# Reshaping a minibinder against Myroides nucleoid-associated protein I6I88_14010

The starting design was a 72-residue, three-helix minibinder aimed at the nucleoid-associated protein I6I88_14010 from Myroides.

Target sequence: MFGDLMGMMGKLQETQAKIEETKKRLDTILIDEKSSDELLQVTLTANRTIRSLSISDELMEDKDQLEDYLVLVLNRAIEKATAIHEAELAAAAKDGMPNIPGLDLFK

Starting binder: PPPPPPSSELRSLARRLGSRYGGRNPYYYAAEAAAMRELAAAMDESDEDGRELKEDLEEIEKQFEKIAKLLQ

Structure prediction before any mutation:
């Protein structure tokens, strides 16, 4: 039932290290998103950290338009970054701990 | 903070979200953490073996919780 608990603890520690390593790597993966007219551009990491914003002088002339552009472009960027973030971390967690002996007894 | 949900509720959530995340989402690990807590609470502490097993299960619970947080 409780099989190799030291083995399980070791696999869990290894999985944590793999996830942490992957989170560091995700900081180097950049997502560029722009409005269709390229007046607004944002760059995010796959951890959803904003690295840059570029706002054209033209867009700065209309506050309401700028706010609308920001909402659309940022949400699109966040959706893309989130998809990568979730896929990569789930893969890291699965690779580190593909099977845990004894846990099925509690399901 | 509110008490953590029971493992059965977290397993239900993990299954509903599993295809989206490839099956190893934060709720999967939160469910395993809750299961370890429930098992640790059932340990017989009348002797040293029972107390040691309880401590090990609580450590495993913390490791599962840490993984669940890391995946967010």
């Amino acid at each position: 039932m409780f099989g190799d608990l030291m083995g399980m603890m070791g696999k869990l520690q290894e999985t944590q290290a793999k996830i942490e390593e992957t989170k560091k790597r995700l900081d180097t993966i950049l997502i560029d998103e722009k409005s269709s007219d390229e007046l607004l551009q944002v760059t995010l990491t796959a951890n959803r950290t904003i690295r840059s914003l570029s706002i054209s002088d033209e867009l700065m002339e209309d506050k309401d338009q700028l706010e609308d552009y920001l909402v659309l472009v940022l949400n699109r960027a966040i959706e893309k970054a989130t998809a990568i973030h979730e896929a990569e971390l789930a893969a890291a967690a699965k690779d580190g701990m593909p099977n845990i002996p004894g846990l099925d007894l509690f399901k | 903070p509110p008490p953590p949900p029971p493992s059965s509720e977290l397993r239900s959530l993990a299954r509903r979200l599993g295809s989206r995340y490839g099956g190893r989402n934060p709720y999967y690990y939160a469910a395993e953490a809750a299961a370890m807590r429930e098992l640790a609470a059932a340990m017989d502490e009348s002797d040293e073996d029972g107390r040691e097993l309880k401590e090990d299960l609580e450590e495993i619970e913390k490791q599962f919780e840490k993984i669940a947080k890391l995946l967010q």

The binder's third helix lay along the target's N-terminal helix. Binder Ile60 met target Leu5, Met8 and Met9, while binder Phe64, Ile67, Leu70 and Leu71 continued the hydrophobic stripe past target Leu12 and Ile19. From the second helix, binder Tyr29 reached target Ala93 and Met97.

All structures and binding changes described here were computed, and none was measured at the bench. Each mutant was built on the running best and compared with it.

## Mutant 1

The combination p.Arg20Met, p.Ile67Leu and p.Gln72Glu was evaluated for binding, and the predicted call was unfavorable. Binder Ile67 had rested against target Leu12, Thr15 and Gln16, whereas the other two positions contributed little contact. The mutant could not be placed reliably. Leucine's different branching may have fitted poorly, but that change was not tested alone.

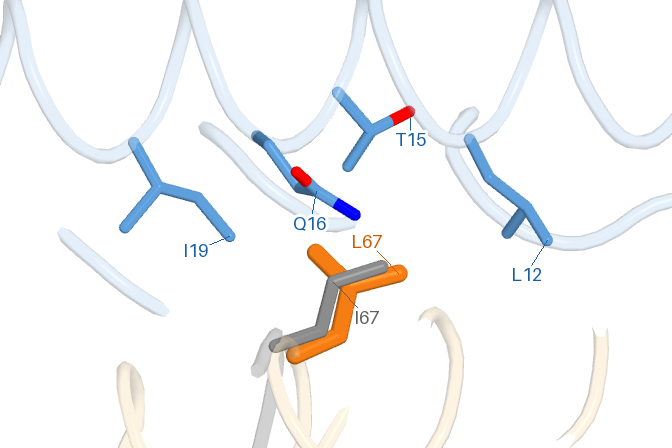
Close-up of p.Ile67Leu near target Leu12, Thr15, Gln16 and Ile19, with the old side chain gray, the new one orange and target residues blue. In every panel, a dashed line is a polar contact in that particular model; some don't hold up in repeat predictions, and the text doesn't count them.

## Mutant 2

The p.Tyr29Asp, p.Glu32Val, p.Gln63Arg and p.Phe64Tyr variant was predicted to leave the binder less able to bind. No dependable arrangement emerged. Binder Tyr29 had covered target Ala93 and Met97, and binder Gln63 and Phe64 had shared target Leu12. Introducing charges beside these nonpolar surfaces was plausibly costly.

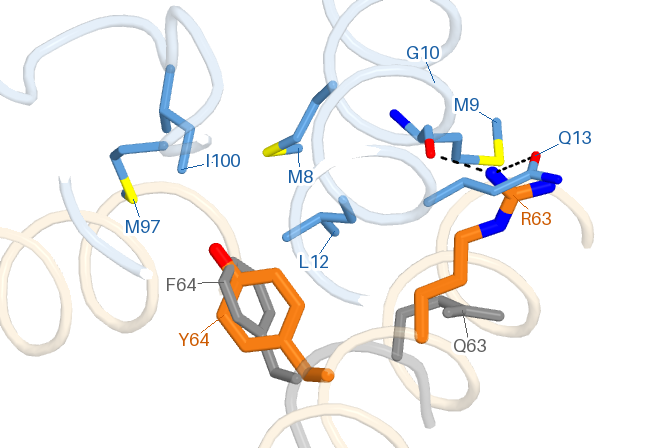
Close-up of p.Gln63Arg and p.Phe64Tyr with target Met8, Met9, Leu12, Gln13, Met97 and Ile100.

## Mutant 3

With p.Arg11Lys, p.Arg24Pro and p.Phe64His, modelled binding outperformed the running best. In the binder's loop, Arg24 had only skimmed the target, but Pro24 settled against target Ala93, perhaps also stiffening the turn. Binder His64 kept target Leu12 while giving up Met97 and Ile100, and position 11 remained uninvolved. Binder Gln63 gained a hydrogen bond to the target Met9 backbone, and the binder Gln72 backbone gained one to target Arg48. All three mutations were carried forward.

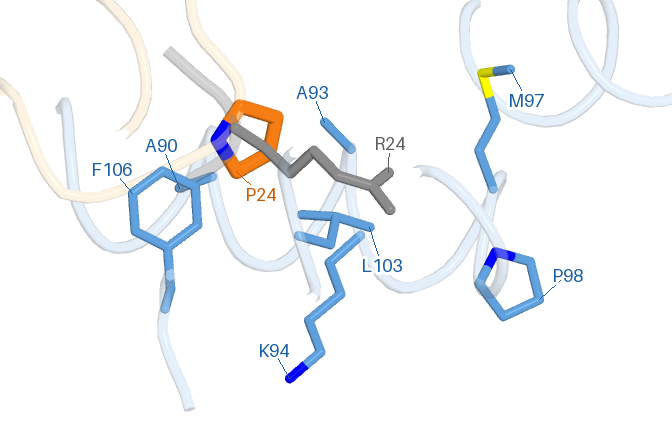
Close-up of p.Arg24Pro with target Ala90, Ala93, Lys94, Met97 and Phe106.

## Mutant 4

As far as predicted binding went, p.Glu32Met was beneficial, and it was kept. Binder Glu32 in the second helix had no persistent partner, and Met32 merely brushed target Met8. The binder repositioned, however, bringing its Tyr28 onto target Phe106 and its Gln72 backbone into a hydrogen bond with target His85. Removing a charge near a greasy surface may have allowed this seating.

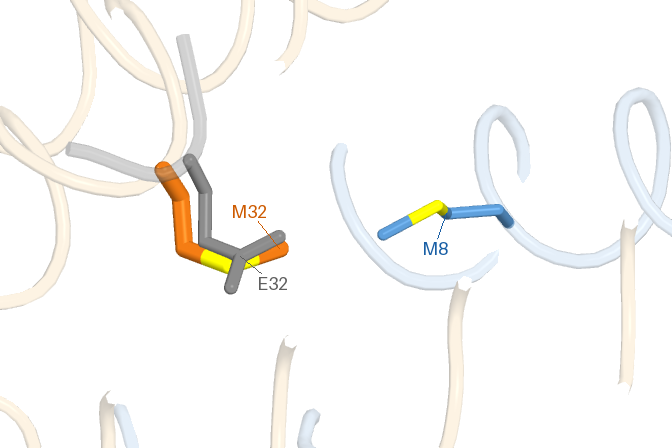
Close-up of p.Glu32Met beside target Met8.

## Mutant 5

The set p.Pro6Ile, p.Gly23Ile and p.Tyr29Leu was assessed next, and the computed call was strongly unfavorable. Binder Pro6 had contacted target Met1, while binder Gly23 and Tyr29 touched the target only lightly. The mutant's placement was uncertain. Those modest contacts explained little, though a branched residue replacing glycine could have strained the loop.

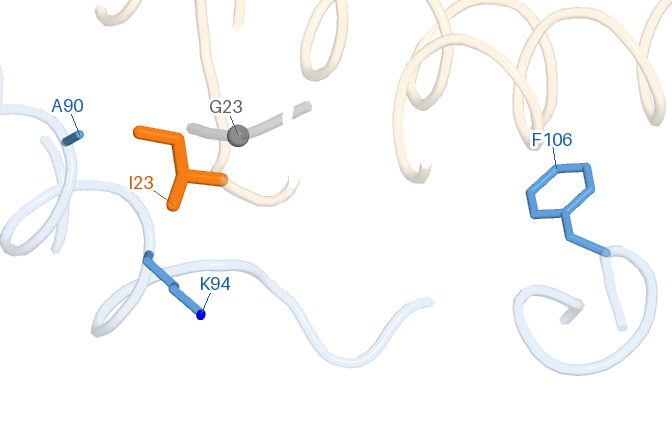
Close-up of p.Gly23Ile with target Ala90, Lys94 and Phe106.

## Mutant 6

The p.Leu53Val, p.Gln63Met and p.His64Tyr variant was expected to bind better, and became the running best. In the third helix, binder Met63 surrendered glutamine's hydrogen bond but lay across target Met9, Leu12 and Gln13. Binder Tyr64 added target Met8 to Leu12, and position 53 exchanged target Leu5 for Phe2. Binder Tyr29 also gained a hydrogen bond to the target Ala93 backbone. Broader nonpolar coverage probably helped. Tyr64 had appeared in mutant 2 as well, so its merit could not be read apart from its companions.

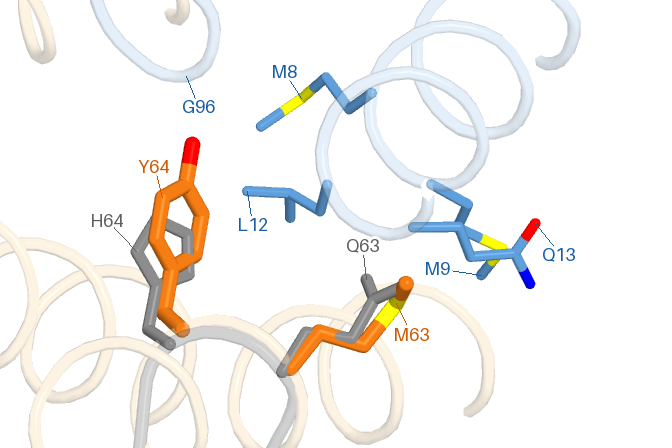
Close-up of p.Gln63Met and p.His64Tyr with target Met8, Met9, Leu12, Gln13 and Gly96.

## Mutant 7

With p.Pro24Ser, p.Tyr28Ser and p.Lys66Ser, predicted binding underperformed the running best. Binder Pro24 had by now nestled among target Ala90, Ala93, Lys94, Met97 and Phe106, but serine held none of them steadily. Binder positions 28 and 66 retained only glancing contact with target Met97 and Gln16, respectively. The binder shifted, and new hydrogen bonds from its Tyr29 to the target Gly96 and Met97 backbone apparently did not compensate.

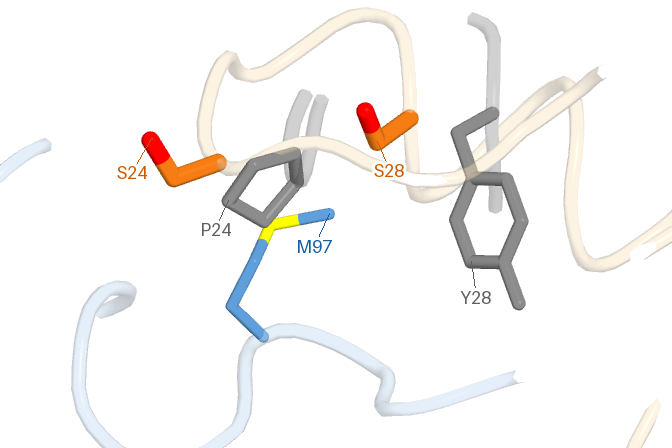
Close-up of p.Pro24Ser and p.Tyr28Ser near target Met97, with the old binder laid onto the new pose.

## Mutant 8

For expected binding, p.Ser7Asn, p.Arg15Gln, p.Asp49Trp and p.Lys66Tyr together were highly detrimental. Binder Ser7 had hydrogen-bonded to target Asp4, and binder Lys66 had leaned on target Gln16; the other two positions were peripheral. With no trustworthy complex to inspect, the cause remained unresolved.

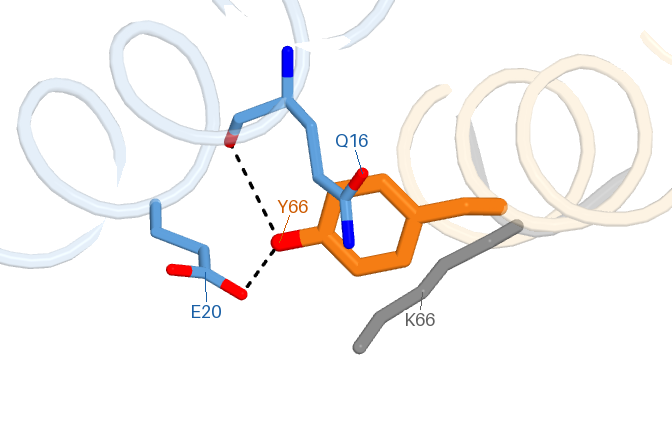
Close-up of p.Lys66Tyr with target Gln16 and Glu20.

## Mutant 9

When p.Ser7Arg, p.Pro24Lys and p.Leu70Ala were evaluated, the predicted verdict was markedly unfavorable. The binder found no convincing position. Its Leu70 had spanned target Gln16, Ile19 and Glu20, a reach alanine lacks, while its Ser7 and Pro24 had also held the target. Disturbing several attachment points at once may have been too much.

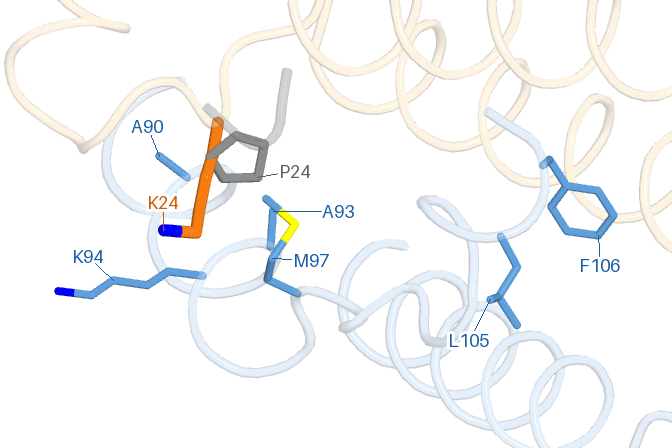
Close-up of p.Pro24Lys with target Ala90, Ala93, Lys94, Met97 and Phe106.

## Mutant 10

The p.Leu10Ile, p.Met63Val and p.Gln72Tyr variant was modelled as much less able to bind. Binder Ile10 actually engaged target Met8 more firmly, and Tyr72 remained marginal. Binder Val63 kept target Met9 and Leu12, trading Gln13 for Gln16, but binder Asp56 and Glu59 lost target Met9. Valine, a poor helix former, may have unsettled this stretch, although the contacts hardly explained so large a drop.

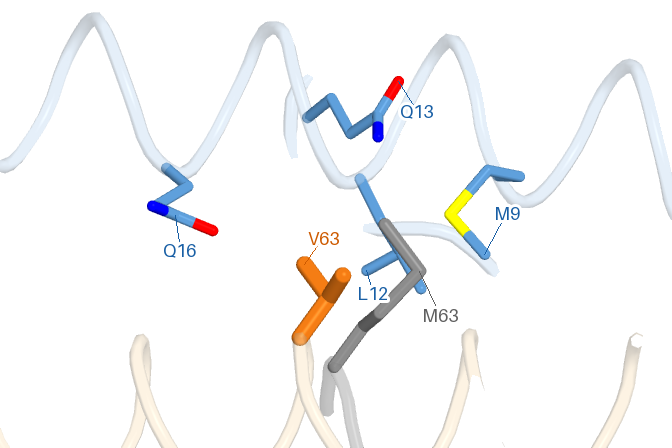
Close-up of p.Met63Val with target Met9, Leu12, Gln13 and Gln16.

## Mutant 11

The p.Ser12Pro variant's computed binding roughly paralleled the running best. Neither residue at this first-helix position maintained contact with the target, which may explain why even proline made little difference. The mutation was not retained.

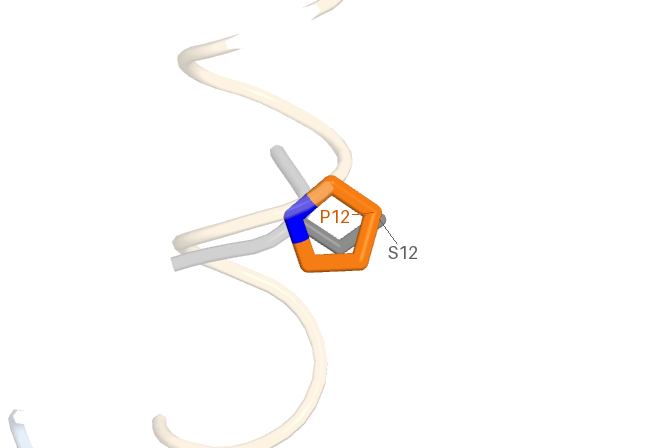
Close-up of p.Ser12Pro, with no target residue near enough to draw.

## Mutant 12

In terms of predicted binding, p.Asp56Glu, p.Lys66Glu and p.Leu71Gln were severely detrimental, leaving the complex ill defined. Binder Leu71 had occupied a hydrophobic patch formed by target Ile19, Leu89 and Ala93, where a polar amide would be poorly satisfied. Binder Asp56 had adjoined target Leu5 and Met9, and replacing binder Lys66, beside target Gln16, may have added repulsion from target Glu20.

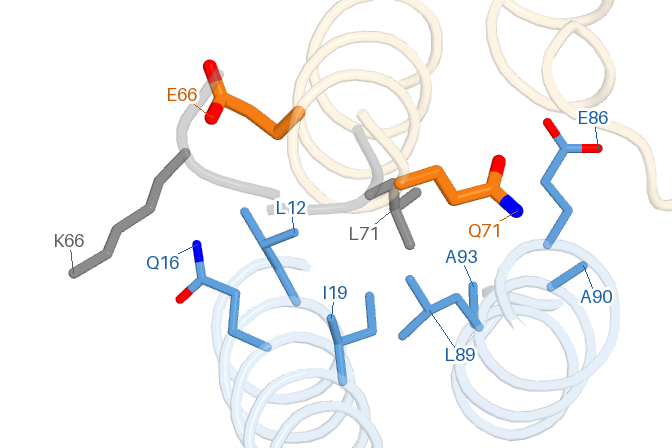
Close-up of p.Leu71Gln and p.Lys66Glu with target Gln16, Ile19, Leu89 and Ala93.

## Mutant 13

The trio p.Ala14Gly, p.Arg15Leu and p.Ile67Lys was examined, and the modelled call was heavily unfavorable. No reliable docking resulted. Binder Ile67 had sat among target Leu12, Thr15, Gln16 and Ile19, so lysine probably put a charge into the interface core. Glycine also removed the binder methyl group that had met target Pro98, where binder Arg15 had been a loose neighbor.

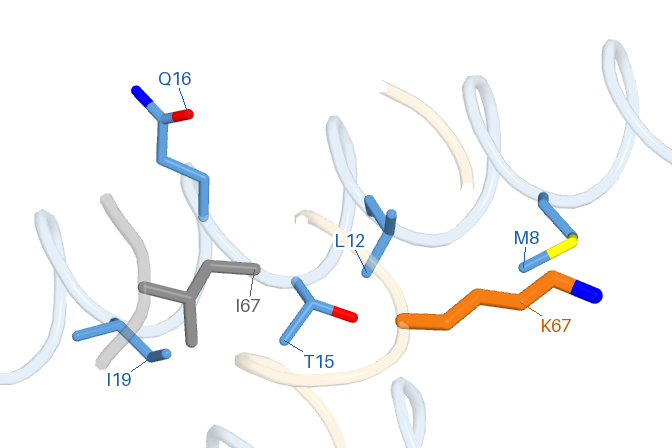
Close-up of p.Ile67Lys with target Leu12, Thr15, Gln16 and Ile19, the variant laid onto the earlier design's pose.

## Mutant 14

The p.Tyr28Ile, p.Leu71Tyr and p.Gln72Thr variant was predicted to be far less able to bind, and its orientation was unresolved. Binder Tyr28 had contacted target Met97, while binder Gln72 was peripheral. Tyrosine may have been too bulky and polar for the site binder Leu71 filled between target Ile19, Leu89 and Ala93.

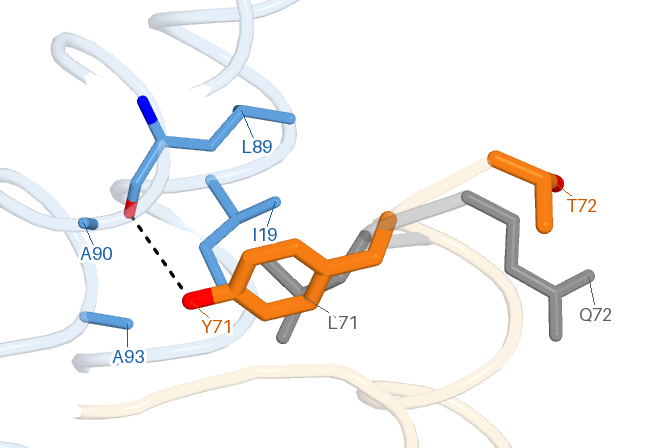
Close-up of p.Leu71Tyr and p.Gln72Thr with target Ile19, Leu89, Ala90 and Ala93.

## Mutant 15

With p.Asp56Ser, p.Leu57Gly and p.Leu71Val, expected binding fell far below the running best. Again no credible complex formed. Valine might not span binder Leu71's site, although glycine could equally have weakened the third helix, where binder Asp56 and Leu57 had bordered target Leu5.

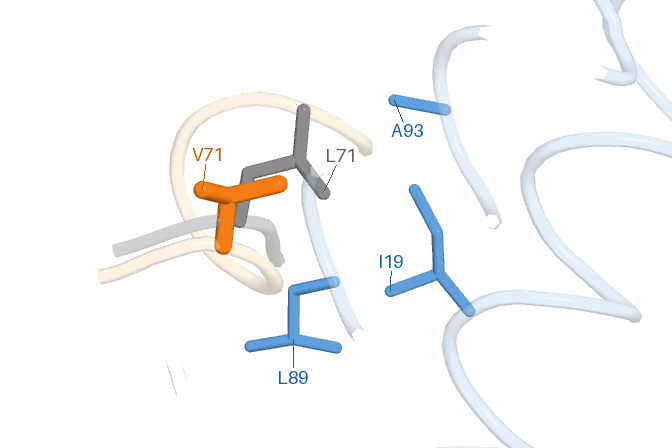
Close-up of p.Leu71Val with target Ile19, Leu89 and Ala93.

## Mutant 16

As far as modelled binding went, p.Lys11Arg, p.Gly18Val, p.Tyr28Ser and p.Met36Leu were beneficial, and all were carried forward. In the first helix, the restored Arg11 reached target Pro98, which lysine had not, and binder Val18 firmed up glycine's faint contact with target Met97. Binder Ser28 largely released Met97, and binder Leu36 lost methionine's slight contact with target Met8.

Binder Tyr29 now met target Met97 and, like binder Tyr64, hydrogen-bonded to the target Gly96 backbone. Ser28 had accompanied a similar Tyr29 bond in mutant 7, suggesting that it made room. These gains apparently outweighed binder Pro24 losing target Met97 and binder Leu70 losing target Ile19 and Glu20.

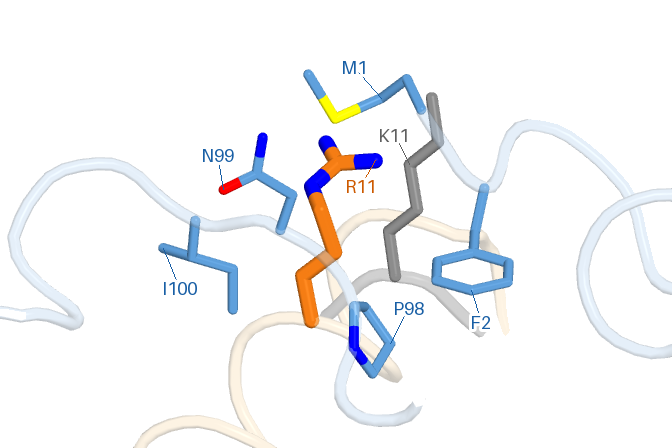
Close-up of p.Lys11Arg with target Met1, Phe2, Pro98, Asn99 and Ile100.

## Mutant 17

The single mutation p.Val18Phe was evaluated, and the predicted call was unfavorable. Binder Val18 had rested on target Met97, whereas phenylalanine met target Leu105 instead. The ring was probably too large for valine's niche.

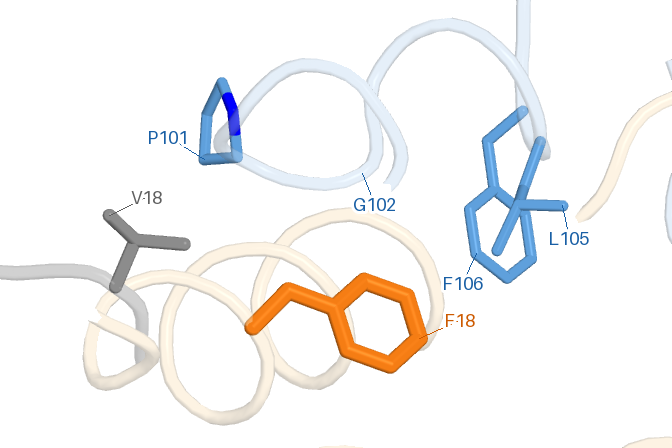
Close-up of p.Val18Phe with target Pro101, Gly102, Leu105 and Phe106, the old binder laid onto the new pose.

## Mutant 18

The p.Leu10Pro, p.Val18Phe and p.Ala68Met variant was expected to be far less able to bind. Binder Pro10 lost leucine's hold on target Met8, binder Phe18 left target Met97 for Leu103, and position 68 remained uninvolved. The binder moved and gained scattered contacts, but its Arg11 and Ala14 released target Pro98, and its Tyr64 released target Met8. Proline may have compounded the ring's poor fit by distorting the first helix.

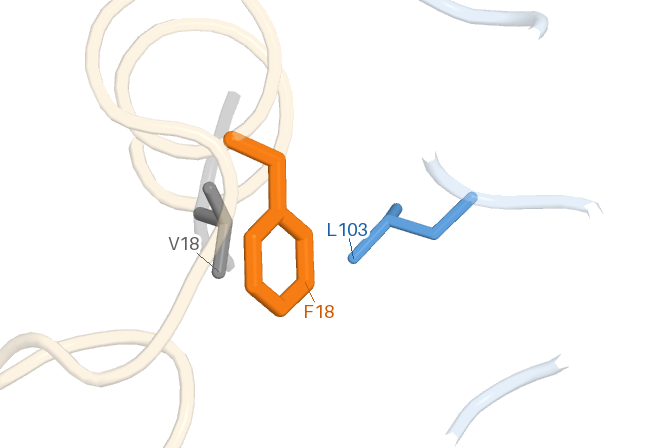
Close-up of p.Val18Phe with target Leu103, the old binder laid onto the new pose.

## What this target wants from a binder

The overall best was mutant 16, which had a confidently modelled interface and was predicted to bind far better than the start.

Final binder: PPPPPPSSELRSLARRLVSRYGGPNPYSYAAMAAALRELAAAMDESDEDGREVKEDLEEIEKMYEKIAKLLQ

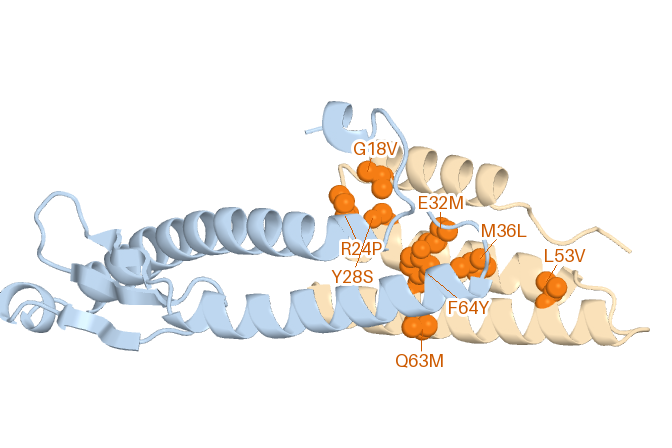
The final complex, with the target pale blue, the binder pale orange and side chains differing from the start as orange spheres.

The predictions favored a hydrophobic third-helix stripe along the target's N-terminal helix: binder Ile60 against target Leu5, Met8 and Met9, binder Met63, Tyr64 and Ile67 around target Leu12, and binder Leu70 beside target Gln16. Binder Leu71 appeared well matched to target Ile19, Leu89 and Ala93, since every mutant replacing it fared far worse, although always with other changes.

Around target Ala93 to Pro98, the predictions favored compact nonpolar residues at binder positions 14, 18 and 24, with binder Arg11 alongside and binder Tyr29 and Tyr64 offering hydroxyls to the target backbone. Only two preferences were isolated by single mutations: methionine over glutamate at binder position 32, and valine over phenylalanine at 18. More tentatively, the predictions argued against charged or polar replacements at binder positions 67 and 71, trimming Leu70, replacing Pro24, and introducing helix-breaking residues where the binder touched the target.